Comparing minibinder mutants against a LuxR family regulator

The target is a LuxR family transcriptional regulator from Caulobacterales, or possibly one domain of it.

Target sequence: MTDGAFDALPETPSLTAREIECIRLAALGLTTGETAQRIQVAERTVEFHLGNAMRKLGATNKLRAVVIAMQRKLIDP

Starting minibinder sequence: SRERVLLEQKNFVRDVRGYLDARRRGAPEAEVERNAGRTEIAAAVLAYYFRSGRLSEEEVRNIARRVEALQ

Structure prediction before any mutation:
Amino acid sequence: MTDGAFDALPETPSLTAREIECIRLAALGLTTGETAQRIQVAERTVEFHLGNAMRKLGATNKLRAVVIAMQRKLIDP
Amino acid sequence: SRERVLLEQKNFVRDVRGYLDARRRGAPEAEVERNAGRTEIAAAVLAYYFRSGRLSEEEVRNIARRVEALQ
């Protein structure tokens, strides 16, 4: 019985700390520009993190990403 | 925190007002959509607070009354 092989599989796609923070700030009503200023990165970097988060969550837009993240307890805005 | 829940209620009502004001002015569609999007996210957060017991039925009714008064 190969019970160790499935235990070793990565839990992907998990959100990175930056992806979670960008989703949380979106839930608080911040724009990508405001988020970029808050976490001190370029706005394109925020867009990158949000895009990755949406892909990982299976969300078609930012609103869905926020909803799914709250449902999965990845954020508590 | 309780303060954030109260703030989100105020922000939601303000966002609805912003959306309605933009529509009444005939603002550019991008501005109207931006206000609508912000309002939808705030509504989702309030719904989350309600399901998690941080927003009471009385508070929901109060928010509804404040929104109705804007229309």

All structures and binding effects described here are model predictions, and none has been measured in an experiment.

The first mutant carries Y49I, in the binder's second helix, where the tyrosine donates a hydrogen bond to the backbone of the target's P77. If this were the only difference from the starting design, would binding remain the same? No, it is predicted to fall sharply. The mutant cannot be placed reliably on the target, so its contacts are unknown. Isoleucine lacks both the reach and the hydroxyl of tyrosine, and either could matter. The starting design remains the incumbent, meaning the best design so far.

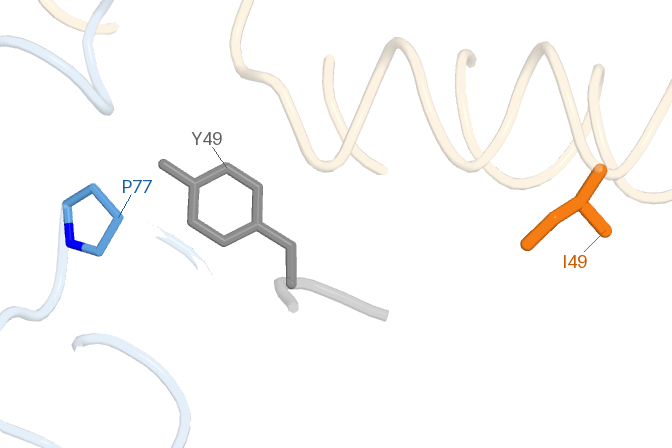
Y49I laid onto the earlier design's pose near target P77, with the old side chain in gray, the new one in orange and the target in blue. Throughout, dashed lines are the polar contacts of just the one model drawn; the description keeps to bonds found in a majority of the models.

E8V replaces a glutamate in the binder's first helix that only grazes the target's A27. Is it true that this mutant and the incumbent bind about equally? No, the mutant is predicted to bind far better. The valine rests against target L28, and the binder's N11 gains a hydrogen bond to that leucine's backbone. A nonpolar side chain probably suits this greasy spot better than a charge that prefers water. E8V is carried forward.

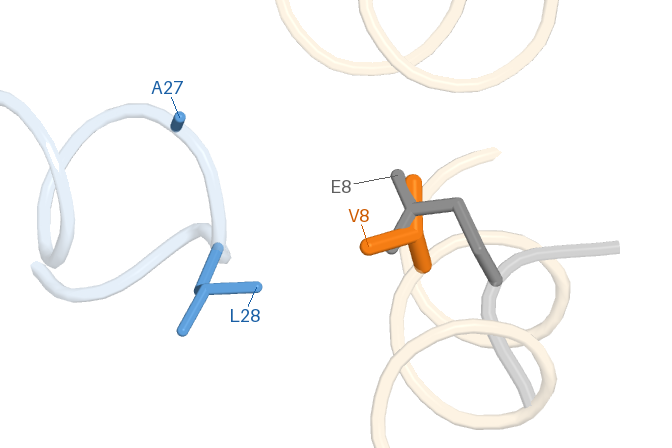
E8V beside the target's A27 and L28.

V45I adds one carbon to a valine in the binder's second helix that nestles against the target's A27, M70 and P77. Could it weaken the interaction? Yes, and the predicted loss is large. Isoleucine reaches the same partners, but the hydrogen bond from binder N11 to target L28 disappears. The fit may be so close that even a little extra bulk displaces neighboring parts of the binder. The valine stays.

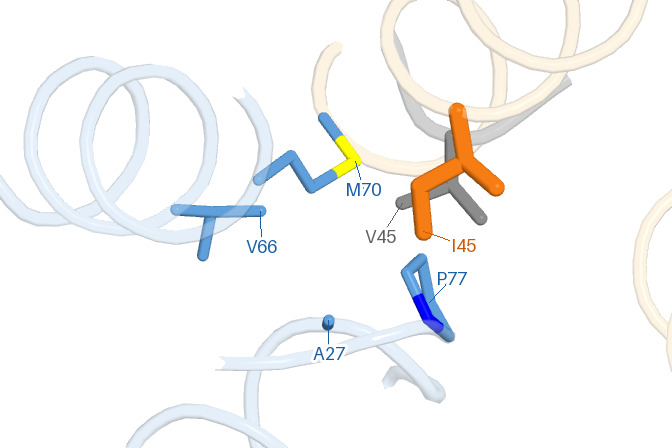
V45I among the target's A27, V66, M70 and P77.

V45L puts a differently branched side chain in place of that same valine, beside target A27, M70 and P77. Would ordering this mutant give you a better binder? No, it is expected to be much worse. Of those partners, leucine retains only P77. Since it is also hydrophobic, the trouble probably lies in its size and shape, and the mutation is dropped.

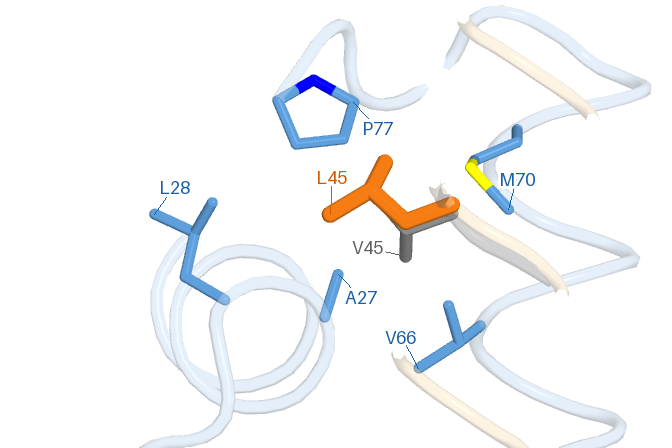
V45L with the target's A27, L28, V66, M70 and P77.

R54Y changes a binder loop arginine that forms a salt bridge with the target's D76. What does this do to binding? Predicted binding becomes weaker. The tyrosine still reaches the aspartate, now through a hydrogen bond. The lost charge or an awkwardly placed ring could be responsible, and this mutant alone cannot separate the two. The incumbent keeps its arginine.

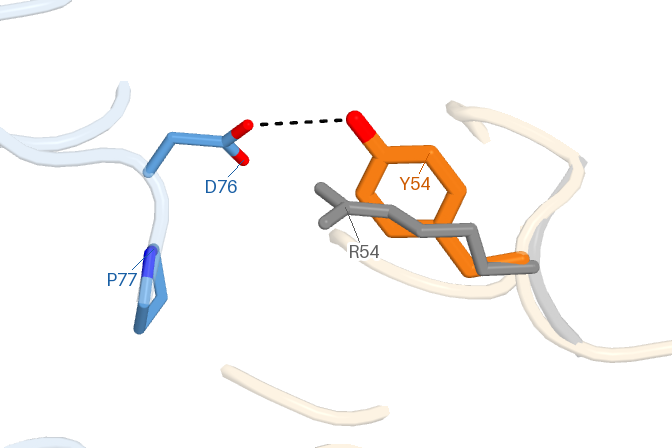
R54Y near the target's D76 and P77.

A69R lies in the binder's third helix, where the alanine has no consistent contact with the target. How does the mutant compare with the incumbent? It binds comparably in the model. The arginine finds no lasting partner either. Elsewhere, binder R4 loses touch with target P77, at no apparent cost. The mutation is not kept.

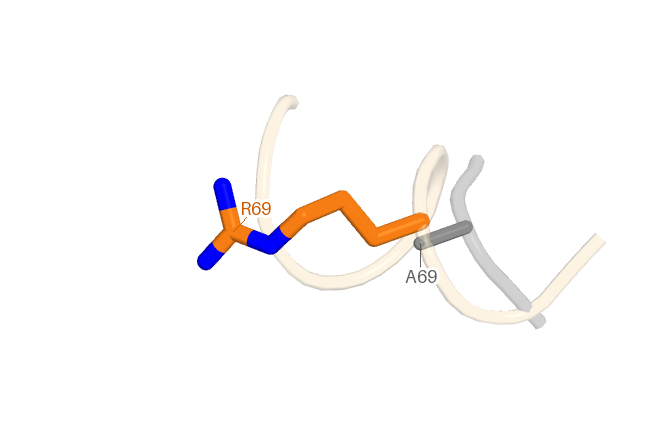
A69R, with no target residue close enough to draw.

Y48R removes a tyrosine in the binder's second helix that lies against target M70 and P77 and hydrogen bonds to target D76. With only this change, would binding remain the same? Yes, it is predicted to stay about level, although the contacts shift considerably. The arginine holds on only to target M70. Binder I41 parts from target K62, binder V45 from target A27, and binder R54 from target D76.

In exchange, binder L7 meets target L30, binder R14 forms a salt bridge with target E34, and binder R38 hydrogen bonds to the backbone of target G29. These gains plausibly offset the losses. The incumbent stands.

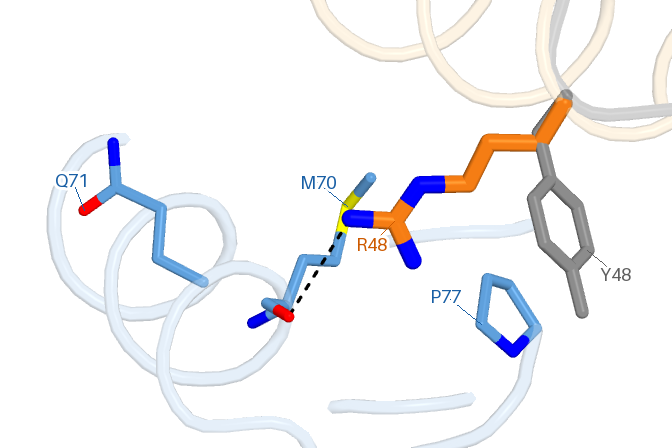
Y48R with the target's M70, Q71 and P77, the old binder laid onto the new pose.

R14F swaps an arginine in the binder's first helix, just brushing the target's G29, for an aromatic residue. Is it fair to say that mutant and incumbent bind about equally? Yes, according to the prediction. The phenylalanine makes no persistent contact, while binder R38 picks up a hydrogen bond to the backbone of target G29. The original arginine seems to contribute little in this design, but replacing it brings no advantage, so it stays.

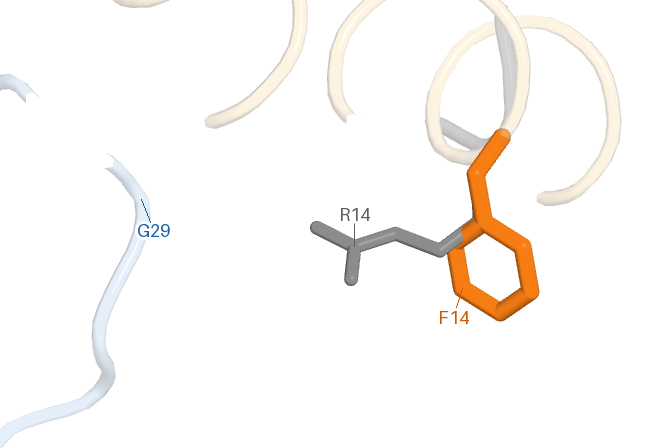
R14F near the target's G29.

V8Y places a large ring where the binder's valine rests against target L28. Might that weaken the interaction? Yes, the model suggests it does. Tyrosine touches more of the target, spanning A27, L28 and P77, but binder R4 and N11 both lose their hold on target L28, and binder I41 loses target K62. The ring probably makes room for itself at its neighbors' expense. Valine is retained.

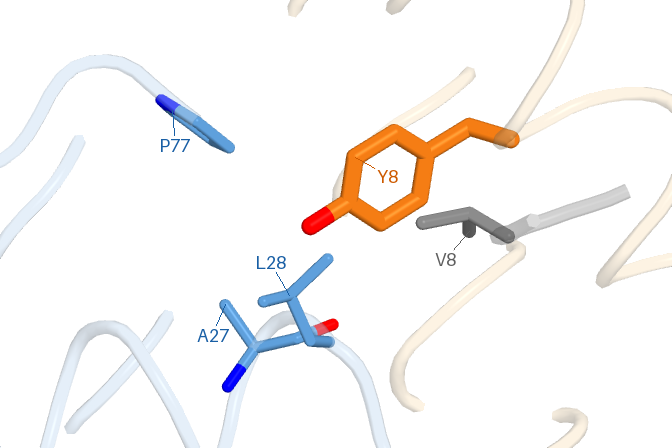
V8Y beside the target's A27, L28 and P77.

R54N puts a short, neutral side chain in place of the binder arginine that pairs with target D76. Would this be a better binder to order? No, its predicted binding is equivalent, and the incumbent stays. Asparagine has no regular contact with the target, so the salt bridge appears dispensable. That makes lost charge a poor explanation for R54Y and points instead toward something about the tyrosine itself, perhaps its rigid bulk.

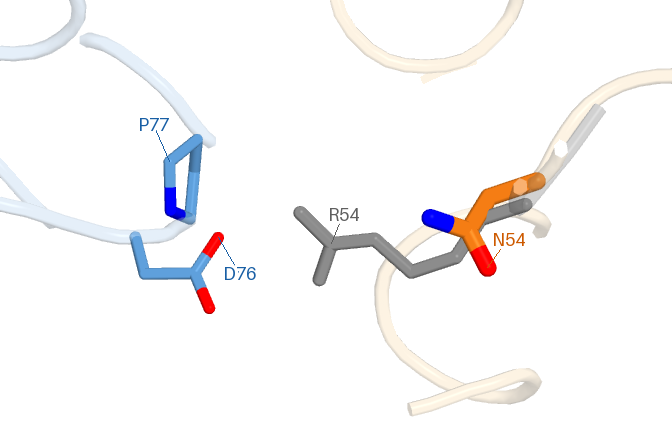
R54N near the target's D76 and P77.

V8S trades the binder valine touching target L28 for a small polar residue. What is the consequence for binding? It is computed to become weaker. Serine does not stay in contact with the target, and binder N11 loses its hydrogen bond to the target's L28 backbone. Together with glutamate and tyrosine, this suggests that the position needs a compact nonpolar group, which may also help seat the neighboring hydrogen bond. The valine remains.

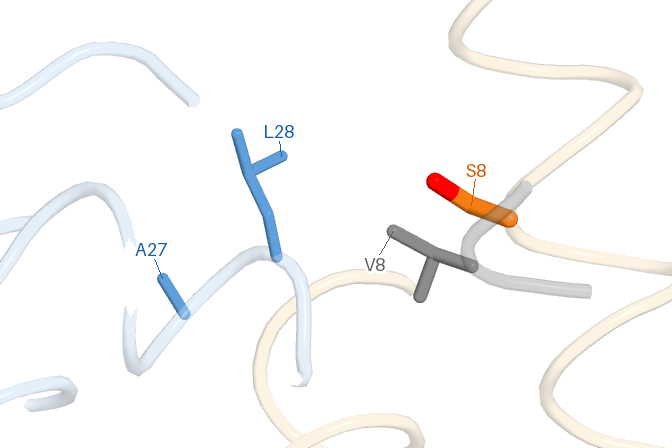
V8S beside the target's A27 and L28.

R14K keeps the positive charge where the binder's arginine skims target G29. After this mutation, how does the binder compare with the incumbent? Its modelled binding is similar. Lysine settles on no target partner, which fits the impression from phenylalanine that little depends on this side chain in the current design. The mutation is left out.

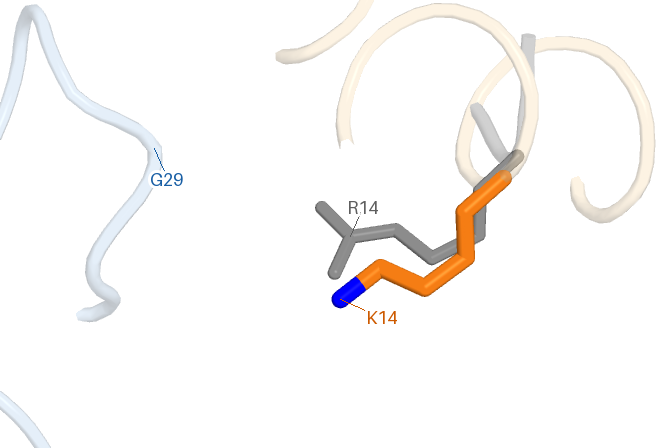
R14K near the target's G29.

I41R alters an isoleucine in the binder's second helix that sits among the target's A27, K62, L63 and V66. If nothing else changed, would binding hold steady? No, it is predicted to drop steeply. No dependable arrangement of the complex emerges, so there are no new contacts to interpret. A long, charged side chain is probably a poor match for a largely nonpolar patch that also includes a positive lysine. Isoleucine stays.

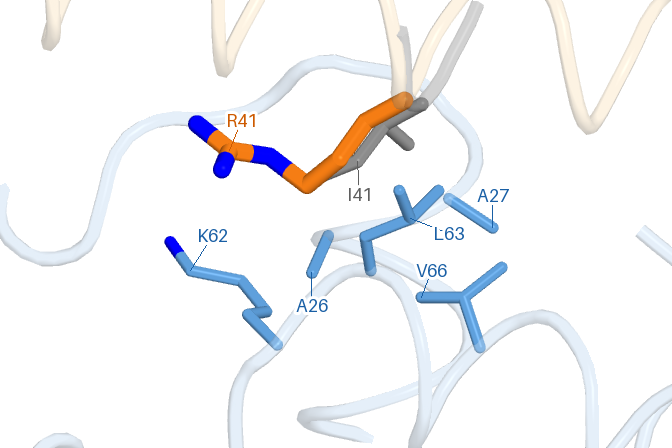
I41R laid onto the earlier design's pose, with the target's A26, A27, K62, L63 and V66.

R4N shortens an arginine in the binder's first helix that leans against target L28 and P77. Suppose someone claims that mutant and incumbent bind about equally: true or false? False, the mutant is predicted to bind better. Asparagine keeps the contact with target L28, while both it and binder V45 end up clear of target P77. Binder R14 gains a salt bridge with target E34. The shorter side chain may let the helix settle more favorably, though the contacts do not establish the cause. R4N joins E8V in the incumbent.

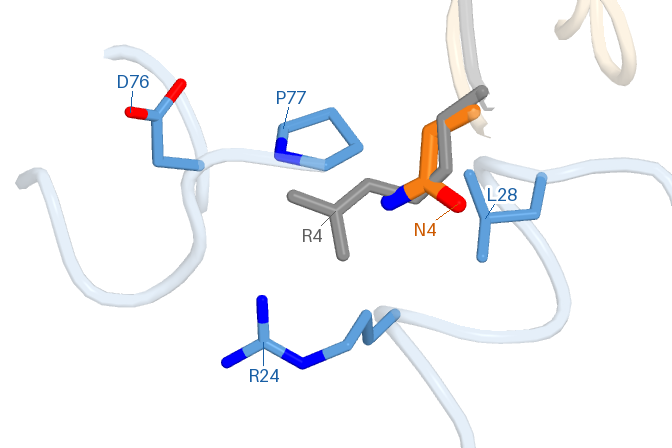
R4N with the target's R24, L28, D76 and P77.

V45R introduces a charge where the binder's valine now touches target A27 and M70. Could the interaction suffer? Yes, the expected weakening is severe. Arginine contacts target P77 instead, and binder N4, V8 and N11 all let go of target L28. New contacts from binder R38, E40 and I41, to target G29, L63 and A27 respectively, do not compensate. As with isoleucine and leucine, the replacement seems too large, and its charge may add to the problem. It is discarded.

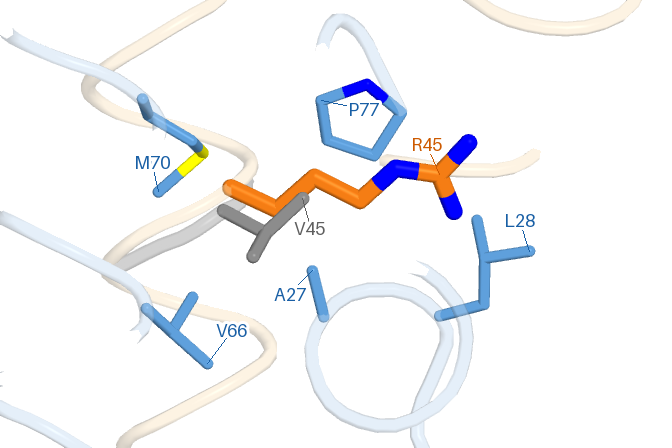
V45R among the target's A27, L28, V66, M70 and P77.

L20Y changes a leucine in the binder's first helix that has no stable contact with the target. Would ordering it improve on what you have? No, the model rates it an equivalent binder. Tyrosine does not engage the target either, so its ring and hydroxyl presumably have nothing to offer the interface. The leucine is kept.

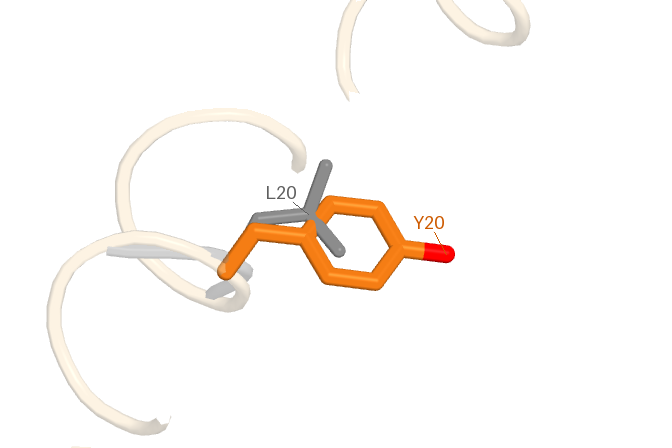
L20Y, with no target residue near enough to show.

A30E adds a negative charge to the binder's second helix, at an alanine with no regular target partner. What effect does it have on binding? Essentially none is predicted. The glutamate also stays out of the interface, which probably explains why the charge is tolerated. The incumbent is unchanged.

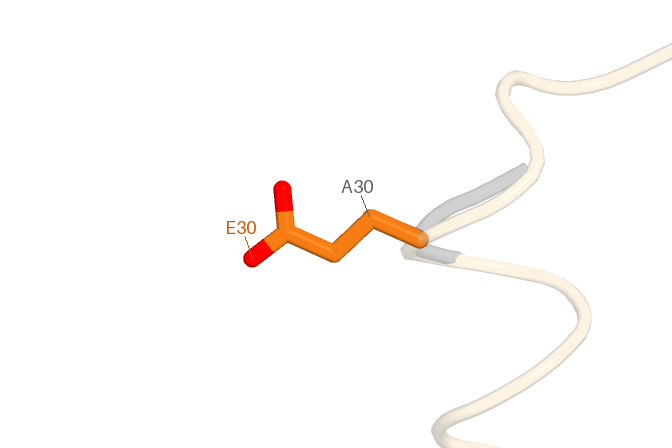
A30E, with no target residue within drawing range.

The best design overall carries R4N and E8V. It is predicted to bind far better than the starting design, and its interface is modelled with confidence.

Final sequence: SRENVLLVQKNFVRDVRGYLDARRRGAPEAEVERNAGRTEIAAAVLAYYFRSGRLSEEEVRNIARRVEALQ

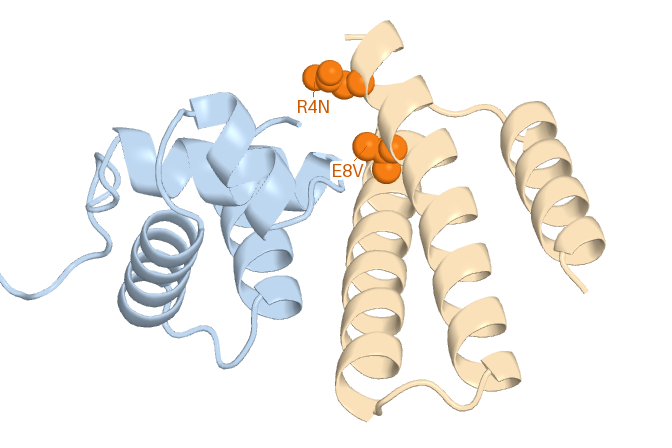
The whole final complex, with the target in pale blue, the binder in pale orange and the side chains changed by R4N and E8V as orange spheres.

For this target, the predictions favor closely fitted nonpolar side chains supported by hydrogen bonds to its backbone. On the binder's second helix, I41 covers target K62, L63 and V66, while V45 meets target A27 and M70. Arginine is strongly disfavored at both positions, and at 45 even isoleucine and leucine appear too big. Binder Y49 supplies both packing and a backbone hydrogen bond at target P77, and isoleucine is a poor substitute.

On the binder's first helix, the predictions favor modest side chains around target L28. Asparagine beats arginine at position 4, and valine beats charged glutamate, polar serine and bulky tyrosine at position 8. Of those position 8 residues, only valine comes with the hydrogen bond from binder N11 to the target backbone.

Other binder positions allow more freedom. Y48 can become arginine, with rearranged contacts, and R54 accepts asparagine but is worse as tyrosine. R14 tolerates lysine and phenylalanine, although both comparisons precede its salt bridge with target E34 in the final design. Mutations outside the interface, at binder positions 20, 30 and 69, make little predicted difference. Above all, the predictions favor keeping binder V8, I41, V45 and Y49, and avoiding extra bulk or charge against the target's nonpolar surface.